# Nanobody mutations against a rhodanese-related sulfurtransferase

The target, a rhodanese-related sulfurtransferase: MDGEIGHEELEAILENGTDARVVDIRSPGAYERGHIPGSENVPLQQLVDDIEQFAGAERVVTVCPHGKSSVQAARLIASYEEFSGRAESFGPGLSAWDGPIESGRGEAETAGEGAGAPADEGPDAPF

The starting nanobody, numbered sequentially along the chain: QVQLQESGGGLVQPGGSLRLSCAASGTISRNYPKGWYRQAPGKERELVASIARYDATLYAESVEGRFTISRDNVKNTLYLQMNSLKPEDTAMYYCRDNYEKSWGQGTQVTVSS

In silico complex, binder last:
């Protein structure tokens, strides 16, 4: 693991980091309810199961609610032999994130589709 | 291909301990995670603990501090030491090799007074 990063560095990555992946390790439901814009959802179990997805990645920043599980995830990514990039965790966690939040609702298969508006509940559950 | 065989499950009282073993036969890659998963009745299978290259370990929040994953590379065996067991730890426990994407048969752990 290449260390923890704070708010300022994560914001810079989100604005300018074309070679970085910001990986939210929470459940799909938690991600859909609210997440950092530009982050991708790789739930922890999937991350462990499909570690090879990180082969050749140049930089990965893991994110979780409190910055603890994301450290473990970053260490696991860094241990993967086909990964030679930087694996870092967002130390403050989503509970302390004061930047933008986006909702990404998975479509219900038929009912309620078309709106896609978030209901409520995410790390900063404004409802 | 790899064959995985779990053992060590059983009935135990709350607060007790069990040690699960997963014996592997065939080729195992040390570069990929290996781990323990569990499935309680009516729930989805969930990750409990994983160990990867350089002994990088990861634990589900619900078991951290109580469970310890380890391995013996000479015996090709993965272990889960479970301490301070609670009724909510009751589940079928499975071992998985993420290189071969293989599962074991499962071993039942029941925590009941």
């Amino acid at each position: 693991m290449d260390g923890e990063i704070g708010h300022e560095e994560l914001e810079a990555i989100l604005e300018n980091g074309t070679d970085a992946r910001v990986v939210d390790i929470r459940s799909p439901g938690a991600y859909e309810r609210g997440h950092i814009p530009g982050s991708e959802n790789v739930p922890l179990q999937q991350l462990v199961d499909d570690i090879e997805q990180f082969a050749g990645a140049e930089r990965v920043v893991t994110v979780c609610p409190h910055g603890k599980s994301s450290v473990q995830a970053a260490r696991l990514i860094a241990s993967y032999e086909e990964f030679s990039g930087r694996a870092e965790s967002f130390g403050p966690g989503l509970s302390a994130w004061d930047g933008p939040i986006e909702s990404g609702r998975g479509e219900a298969e038929t009912a309620g589709e078309g709106a896609g508006a978030p209901a409520d509940e995410g790390p900063d559950a404004p409802f | 291909q790899v064959q995985l065989q779990e053992s060590g499950g059983g009935l135990v009282q709350p607060g007790g301990s069990l040690r699960l073993s997963c014996a592997a036969s065939g080729t195992i890659s040390r570069n990929y995670p290996k781990g323990w998963y569990r499935q309680a009745p009516g729930k989805e299978r969930e990750l409990v603990a994983s160990i990867a290259r350089y002994d990088a370990t990861l634990y589900a929040e619900s078991v951290e501090g109580r469970f310890t994953i380890s391995r013996d590379n000479v015996k090709n065996t993965l272990y889960l030491q479970m301490n301070s067991l609670k009724p909510e730890d009751t589940a079928m426990y499975y071992c998985r090799d993420n290189y071969e994407k293989s599962w074991g048969q499962g071993t039942q752990v029941t925590v009941s007074s």

All structures and binding changes described here were predicted by computation, not observed in an experiment.

## Asn31Tyr/Asn98Tyr

The Asn31Tyr/Asn98Tyr mutant was predicted to perform far worse than the reference, at this point the starting nanobody. In CDR1, Asn31 had rested against the target's Glu81, while Asn98 in CDR3 had hydrogen-bonded to the backbone of target Val48. Bulky rings may not have fitted where these small amides sat, but the mutant could not be placed reliably on the target, and neither change could be singled out.

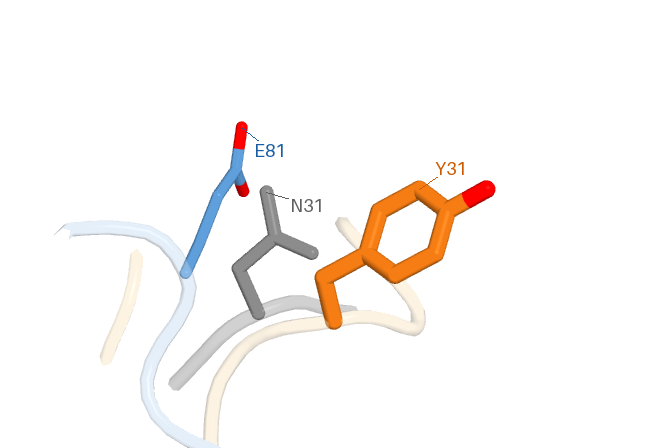
Asn31Tyr beside target Glu81, with the old side chain gray, the new one orange and target residues blue. The close-ups each come from a single predicted structure, whose polar contacts are dashed; a bond that most other predictions lack is treated as absent in the text.

## Tyr32Pro/Arg96His/Asn98Arg

Judged against the reference, Tyr32Pro/Arg96His/Asn98Arg conferred greatly diminished predicted binding. The nanobody's Tyr32 had lain against target Ile51, Glu52 and Tyr80, and its Arg96 had formed a salt bridge with target Asp49. Proline lacks the aromatic surface, histidine is shorter and mostly uncharged, and the hydrogen-bonding amide at 98 went too. No dependable complex emerged to show which mattered most.

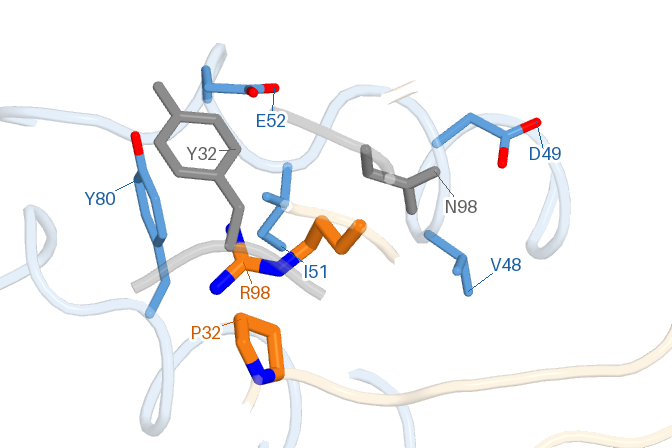
Asn98Arg and Tyr32Pro with target Val48, Asp49, Ile51, Glu52 and Tyr80.

## Ala52Thr/Leu58Phe

For Ala52Thr/Leu58Phe, the model expected binding to fall steeply. Both positions are in CDR2, where Ala52 had grazed target Leu76 and Ser79, and Leu58 had nestled among target Leu44, Gln72 and Leu76. Each mutation added bulk against a helical surface, so crowding was plausible, although the mutant's placement was too uncertain to confirm it.

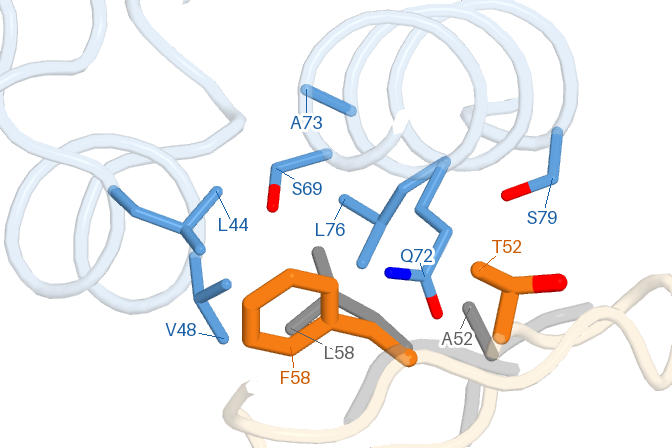
Leu58Phe and Ala52Thr laid onto the earlier design's pose, near target Leu44, Gln72, Leu76 and Ser79.

## Tyr32Phe/Pro33Asp/Asn98Gly

The Tyr32Phe/Pro33Asp/Asn98Gly form fared much worse than the reference in the prediction. The nanobody's Pro33 had sat on a hydrophobic patch made of target Val48, Ile51 and Leu76, where a carboxylate would probably be costly to bury. However, Tyr32 also lost its hydroxyl and Asn98 its side chain, and without a trustworthy structure these effects could not be separated.

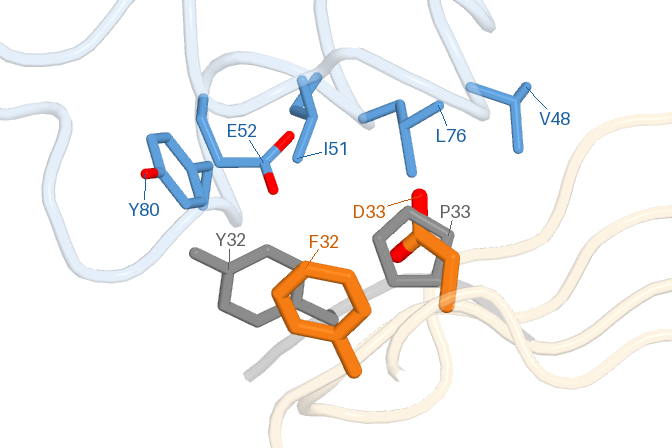
Pro33Asp and Tyr32Phe with target Val48, Ile51, Glu52, Leu76 and Tyr80.

## Arg30Leu/Lys34Met

Arg30Leu/Lys34Met improved predicted binding and became the new reference. Neither CDR1 position made lasting contact with the target, before or after. Elsewhere, the nanobody's Ala60 picked up a contact with the target's C-terminal Phe127. Exchanging these charged side chains for hydrophobic ones may have settled the loop, but the contacts offered no direct explanation.

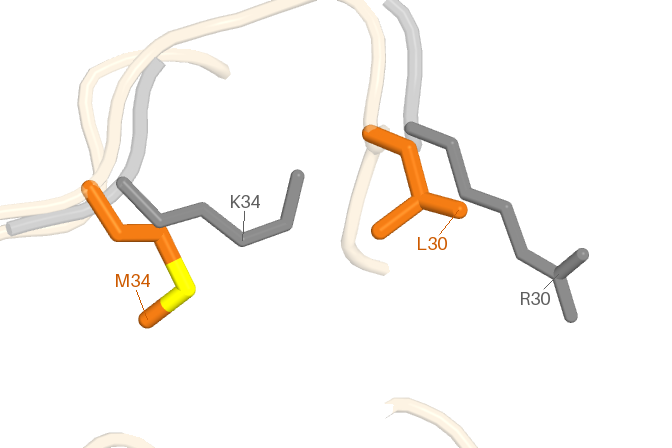
Arg30Leu and Lys34Met, with no target residue close enough to be drawn.

## Tyr54Phe/Leu58Ala

For Tyr54Phe/Leu58Ala, binding was expected to hold, and the reference was retained. Phe54 lay against target Ser79 as the tyrosine had. Ala58 still reached target Leu44, Gln72 and Leu76, but not Val48, which Leu58 touched in the reference.

Small gains nearby may have compensated: the nanobody's Leu47 met target Leu44, its Ser50 met Val48, and its Arg53 hydrogen-bonded to the Ser79 backbone. Meanwhile, its Asn98 lost the hydrogen bond to target Val48.

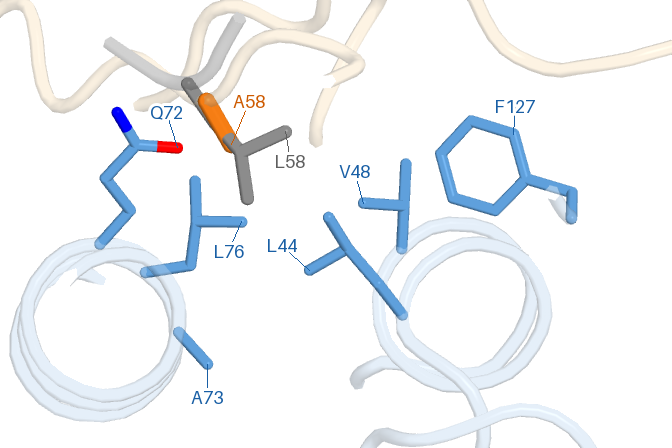
Leu58Ala among target Leu44, Val48, Gln72 and Leu76.

## Leu58Phe

On its own, Leu58Phe was predicted to perform far worse than the reference. The ring kept contact with target Leu44 and Gln72 but lost Val48 and Leu76. The nanobody's Ala60 also left target Phe127, though its Asn98 gained some packing against Val48. Since alanine had been tolerated in the preceding mutant, this site appeared to accept a smaller aliphatic side chain much more readily than a broad, rigid ring.

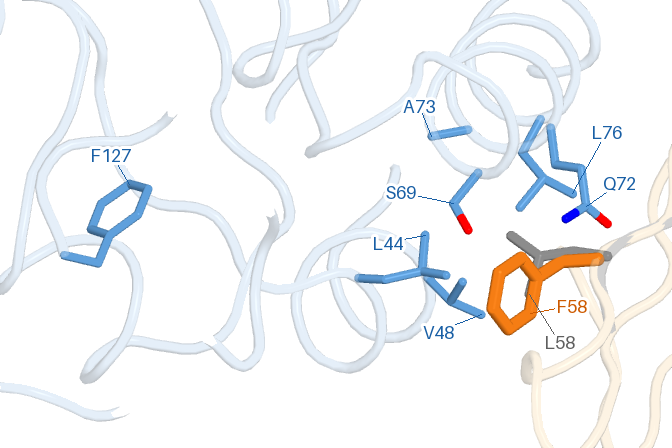
Leu58Phe with target Leu44, Val48, Gln72, Leu76 and Phe127.

## Ile28Val/Ser29Asn/Ala56Val

Judged against the reference, Ile28Val/Ser29Asn/Ala56Val conferred improved predicted binding, and all three mutations were carried forward. CDR1 positions 28 and 29 stayed out of steady contact. In CDR2, Ala56 had touched target Arg75, and valine extended this to Ser79, while the nanobody's Tyr54 drew back from that serine. Better coverage of the helix by valine's extra methyl groups was an attractive explanation, but the mutation was not tested alone.

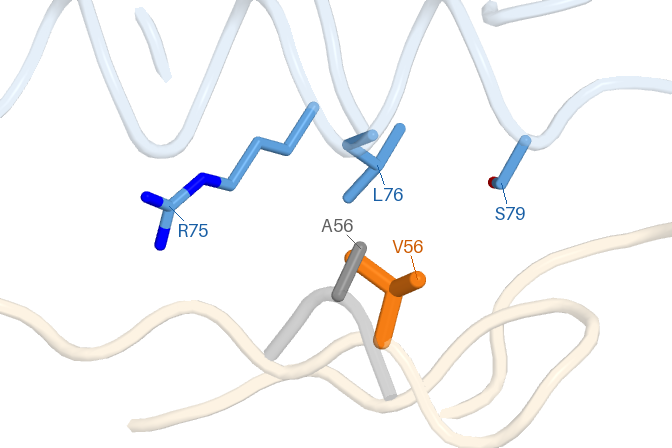
Ala56Val against target Arg75, Leu76 and Ser79.

## Pro33Ser/Thr57Val/Arg96Ala

For Pro33Ser/Thr57Val/Arg96Ala, the model expected a large drop in binding. Ser33 only brushed target Val48, where proline had packed, and Ala96 could not replace the salt bridge to target Asp49. Position 57 remained in marginal contact with target Gln72. The nanobody's Tyr32 also lost target Ile51, and its Lys101 lost the salt bridge to Asp50, suggesting that hydrophobic and charged contacts had loosened together.

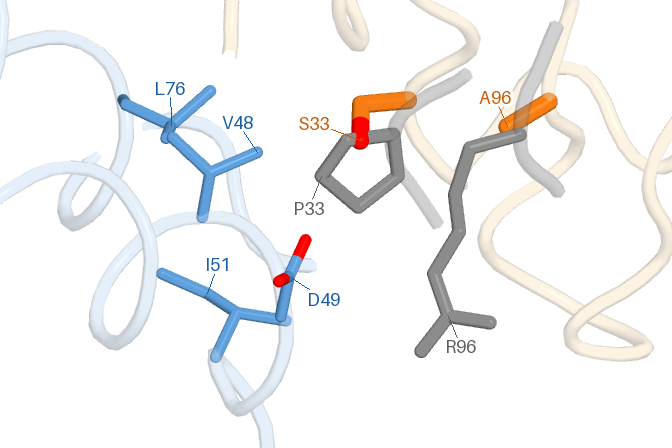
Pro33Ser and Arg96Ala with target Val48, Asp49, Ile51 and Leu76.

## Tyr32Val/Tyr59Asp

The Tyr32Val/Tyr59Asp form fell far below the reference in predicted binding. Val32 no longer engaged target Ile51, Glu52 or Tyr80, and neighboring Pro33 came away from target Val48. Asp59 hydrogen-bonded to target Gln72, as Tyr59 had through its backbone. New contacts from the nanobody's Tyr37 to Asp49 and its Ser50 to Val48 did not make up the difference. Losing the ring at 32 seemed the likelier cause, though a cost from the new charge at 59 was possible.

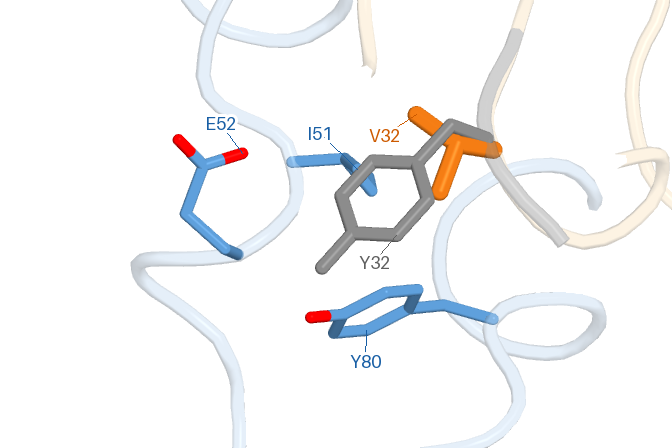
Tyr32Val facing target Ile51, Glu52 and Tyr80.

## Asn31Leu/Tyr54Phe

Asn31Leu/Tyr54Phe greatly diminished modelled binding relative to the reference. Asn31 had by now been packing against target Tyr80 and Glu81 and hydrogen-bonding to the Glu81 backbone. Leucine, which has no polar group to offer, only skimmed Glu81. Phe54 sat closer against target Ser79, but the nanobody's Pro33 lost Val48 and its Lys101 lost Asp50. Phe54 had appeared in a neutral mutant earlier, so suspicion fell mainly on the missing amide.

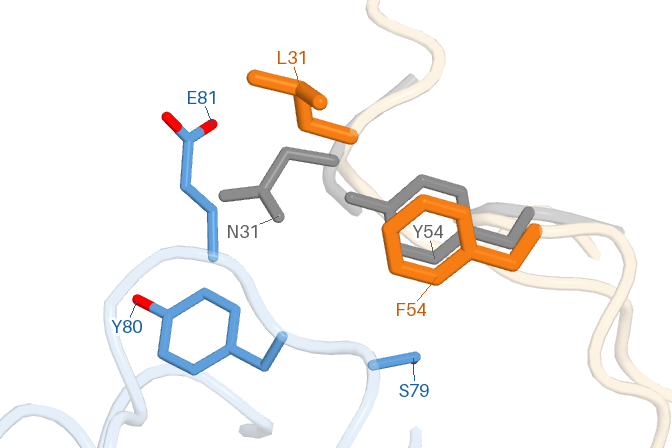
Asn31Leu and Tyr54Phe with target Ser79, Tyr80 and Glu81.

## Tyr32Val/Ala52Lys/Lys101Arg

For Tyr32Val/Ala52Lys/Lys101Arg, binding was expected to fall sharply. The nanobody's Lys101 had bridged target Asp50 and Glu52 and hydrogen-bonded to the Asp49 backbone, and arginine kept the charge but changed its geometry. The mutant also lacked the Tyr32 ring and put a long, charged lysine where Ala52 had met target Leu76. With no credible binding mode, it said little about arginine itself.

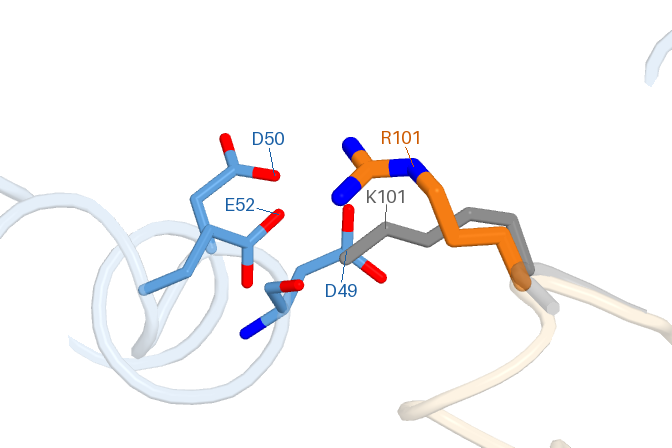
Lys101Arg laid onto the earlier design's pose, beside target Asp49, Asp50 and Glu52.

## Met34Gln/Tyr54Gly/Val56Ala

The Met34Gln/Tyr54Gly/Val56Ala form was predicted to perform on a par with the reference and was not kept. Position 34 remained out of contact, and Gly54 gave up the tyrosine's faint touch on target Ser79. Ala56 only grazed target Arg75, Leu76 and Ser79, whereas valine had packed against Arg75 and Ser79. Either these changes mattered little or their effects cancelled.

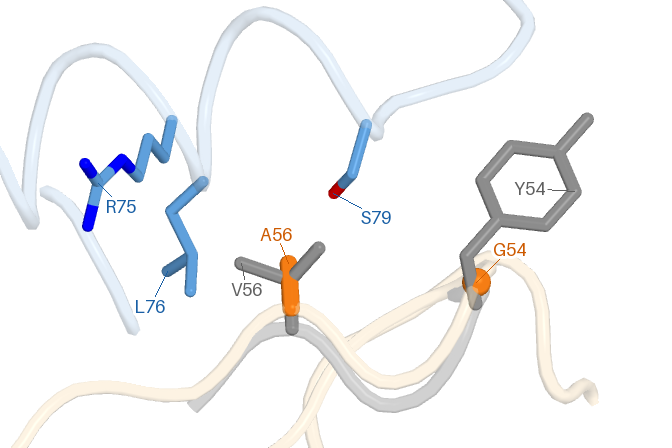
Val56Ala and Tyr54Gly near target Arg75, Leu76 and Ser79.

## Tyr54Gly

Tyr54Gly alone conferred improved predicted binding and became the reference. It removed a marginal contact with target Ser79 and added none, so the contacts did not explain the gain. Glycine may have let the CDR2 turn adopt a more comfortable backbone conformation. The result also suggested that Met34Gln and Val56Ala, taken together, had offset this benefit in the preceding mutant.

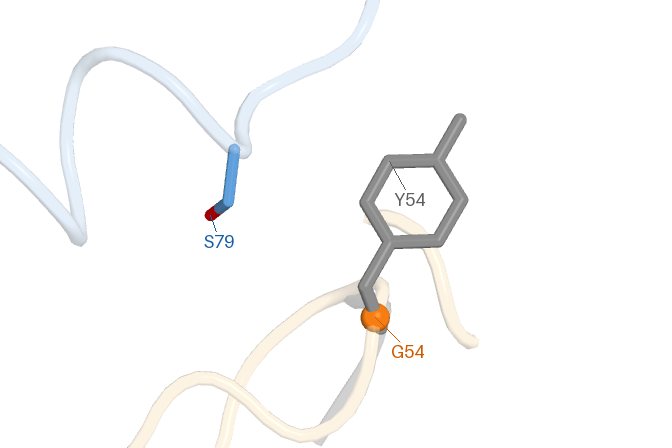
Tyr54Gly beside target Ser79.

## Arg53Leu/Arg96Lys/Asn98Val

For Arg53Leu/Arg96Lys/Asn98Val, the model expected binding to fall. In CDR2, Arg53 had lain along target Ser79 and Glu81 and hydrogen-bonded to the Ser79 backbone, whereas leucine hardly reached Ser79. Lys96 preserved the salt bridge to target Asp49, and Val98 leaned on Asp49 in place of the hydrogen bond to Val48. The nanobody's Tyr37 gained a hydrogen bond to Asp49, while its Tyr32 lost Glu52. Giving up hydrogen bonds to the target's backbone probably contributed to the decline.

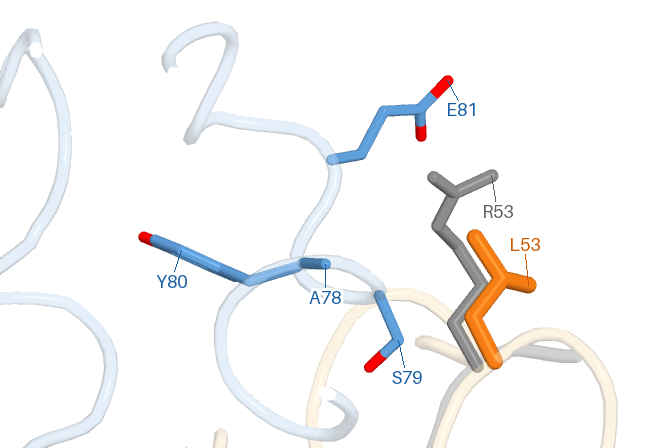
Arg53Leu with target Ala78, Ser79, Tyr80 and Glu81.

## Arg53Lys/Arg96Gln

The Arg53Lys/Arg96Gln form was predicted to bind far more weakly than the reference. Lys53 formed a salt bridge with target Glu81 but abandoned Ser79, and neutral Gln96 lost target Asp49. The nanobody's Tyr37 and Asn98 made new hydrogen bonds to Asp49. Its Asn31 traded Tyr80 packing and the Glu81 backbone bond for a different hydrogen bond to Glu81, and its Tyr32 lost Glu52. The steeper drop than with Lys96 was consistent with a need for positive charge at 96, though the accompanying mutations differed.

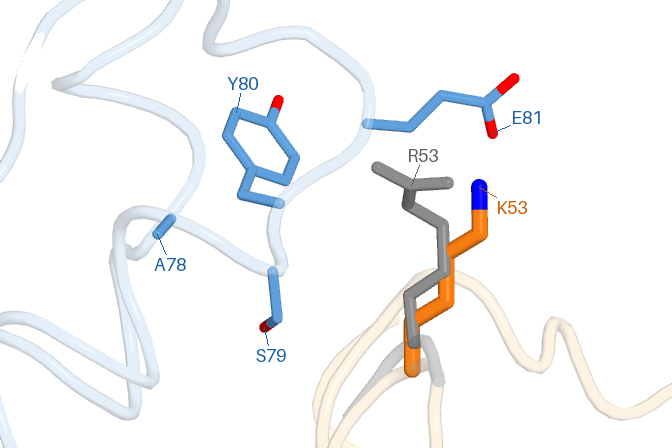
Arg53Lys with target Ala78, Ser79, Tyr80 and Glu81.

## The final design and what the target favors

The best design carried Ile28Val/Ser29Asn/Arg30Leu/Lys34Met/Tyr54Gly/Ala56Val. It had a confidently modelled interface and was predicted to bind far better than the starting nanobody.

Its sequence: QVQLQESGGGLVQPGGSLRLSCAASGTVNLNYPMGWYRQAPGKERELVASIARGDVTLYAESVEGRFTISRDNVKNTLYLQMNSLKPEDTAMYYCRDNYEKSWGQGTQVTVSS

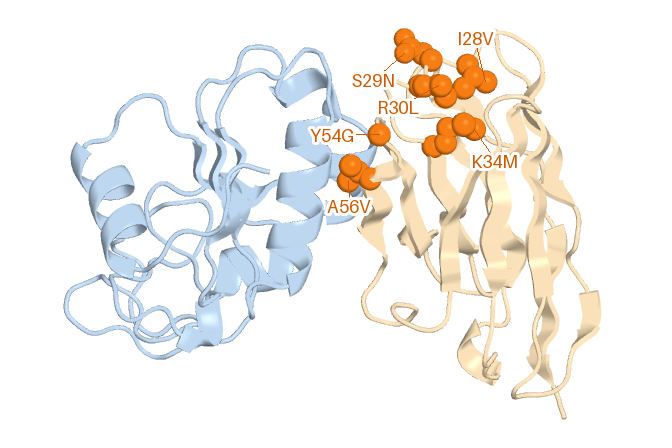
The final complex, with the target pale blue, the nanobody pale orange and the side chains that differ from the start as orange spheres.

The predictions favored close-fitting, nonpolar cover for the target's helical face. The nanobody's Pro33 lay over Val48 and Ile51, its Ala52 against Leu76, its Val56 along Arg75 and Ser79, and its Leu58 among Leu44, Val48, Gln72 and Leu76. Its Tyr32 spanned target Ile51, Glu52 and Tyr80, also hydrogen-bonding to the last. Framework residues Tyr37, Arg45 and Leu47 gathered around target Gln45.

Around this core, the predictions favored positive charge at nanobody positions 96 and 101, facing the target's acidic Asp49, Asp50 and Glu52. They also favored keeping Asn31, Arg53 and Asn98, which hydrogen-bonded to the target backbone at Glu81, Ser79 and Val48, respectively.

The clearest thing to avoid was phenylalanine at nanobody position 58. Mutants that replaced Tyr32, made 33 polar, enlarged 52 or took the charge from 96 also had much poorer predicted binding, although those changes always came with others. The predicted gains came from leaving the central contacts intact and adjusting their surroundings, with glycine at 54 the only benefit isolated to a single mutation.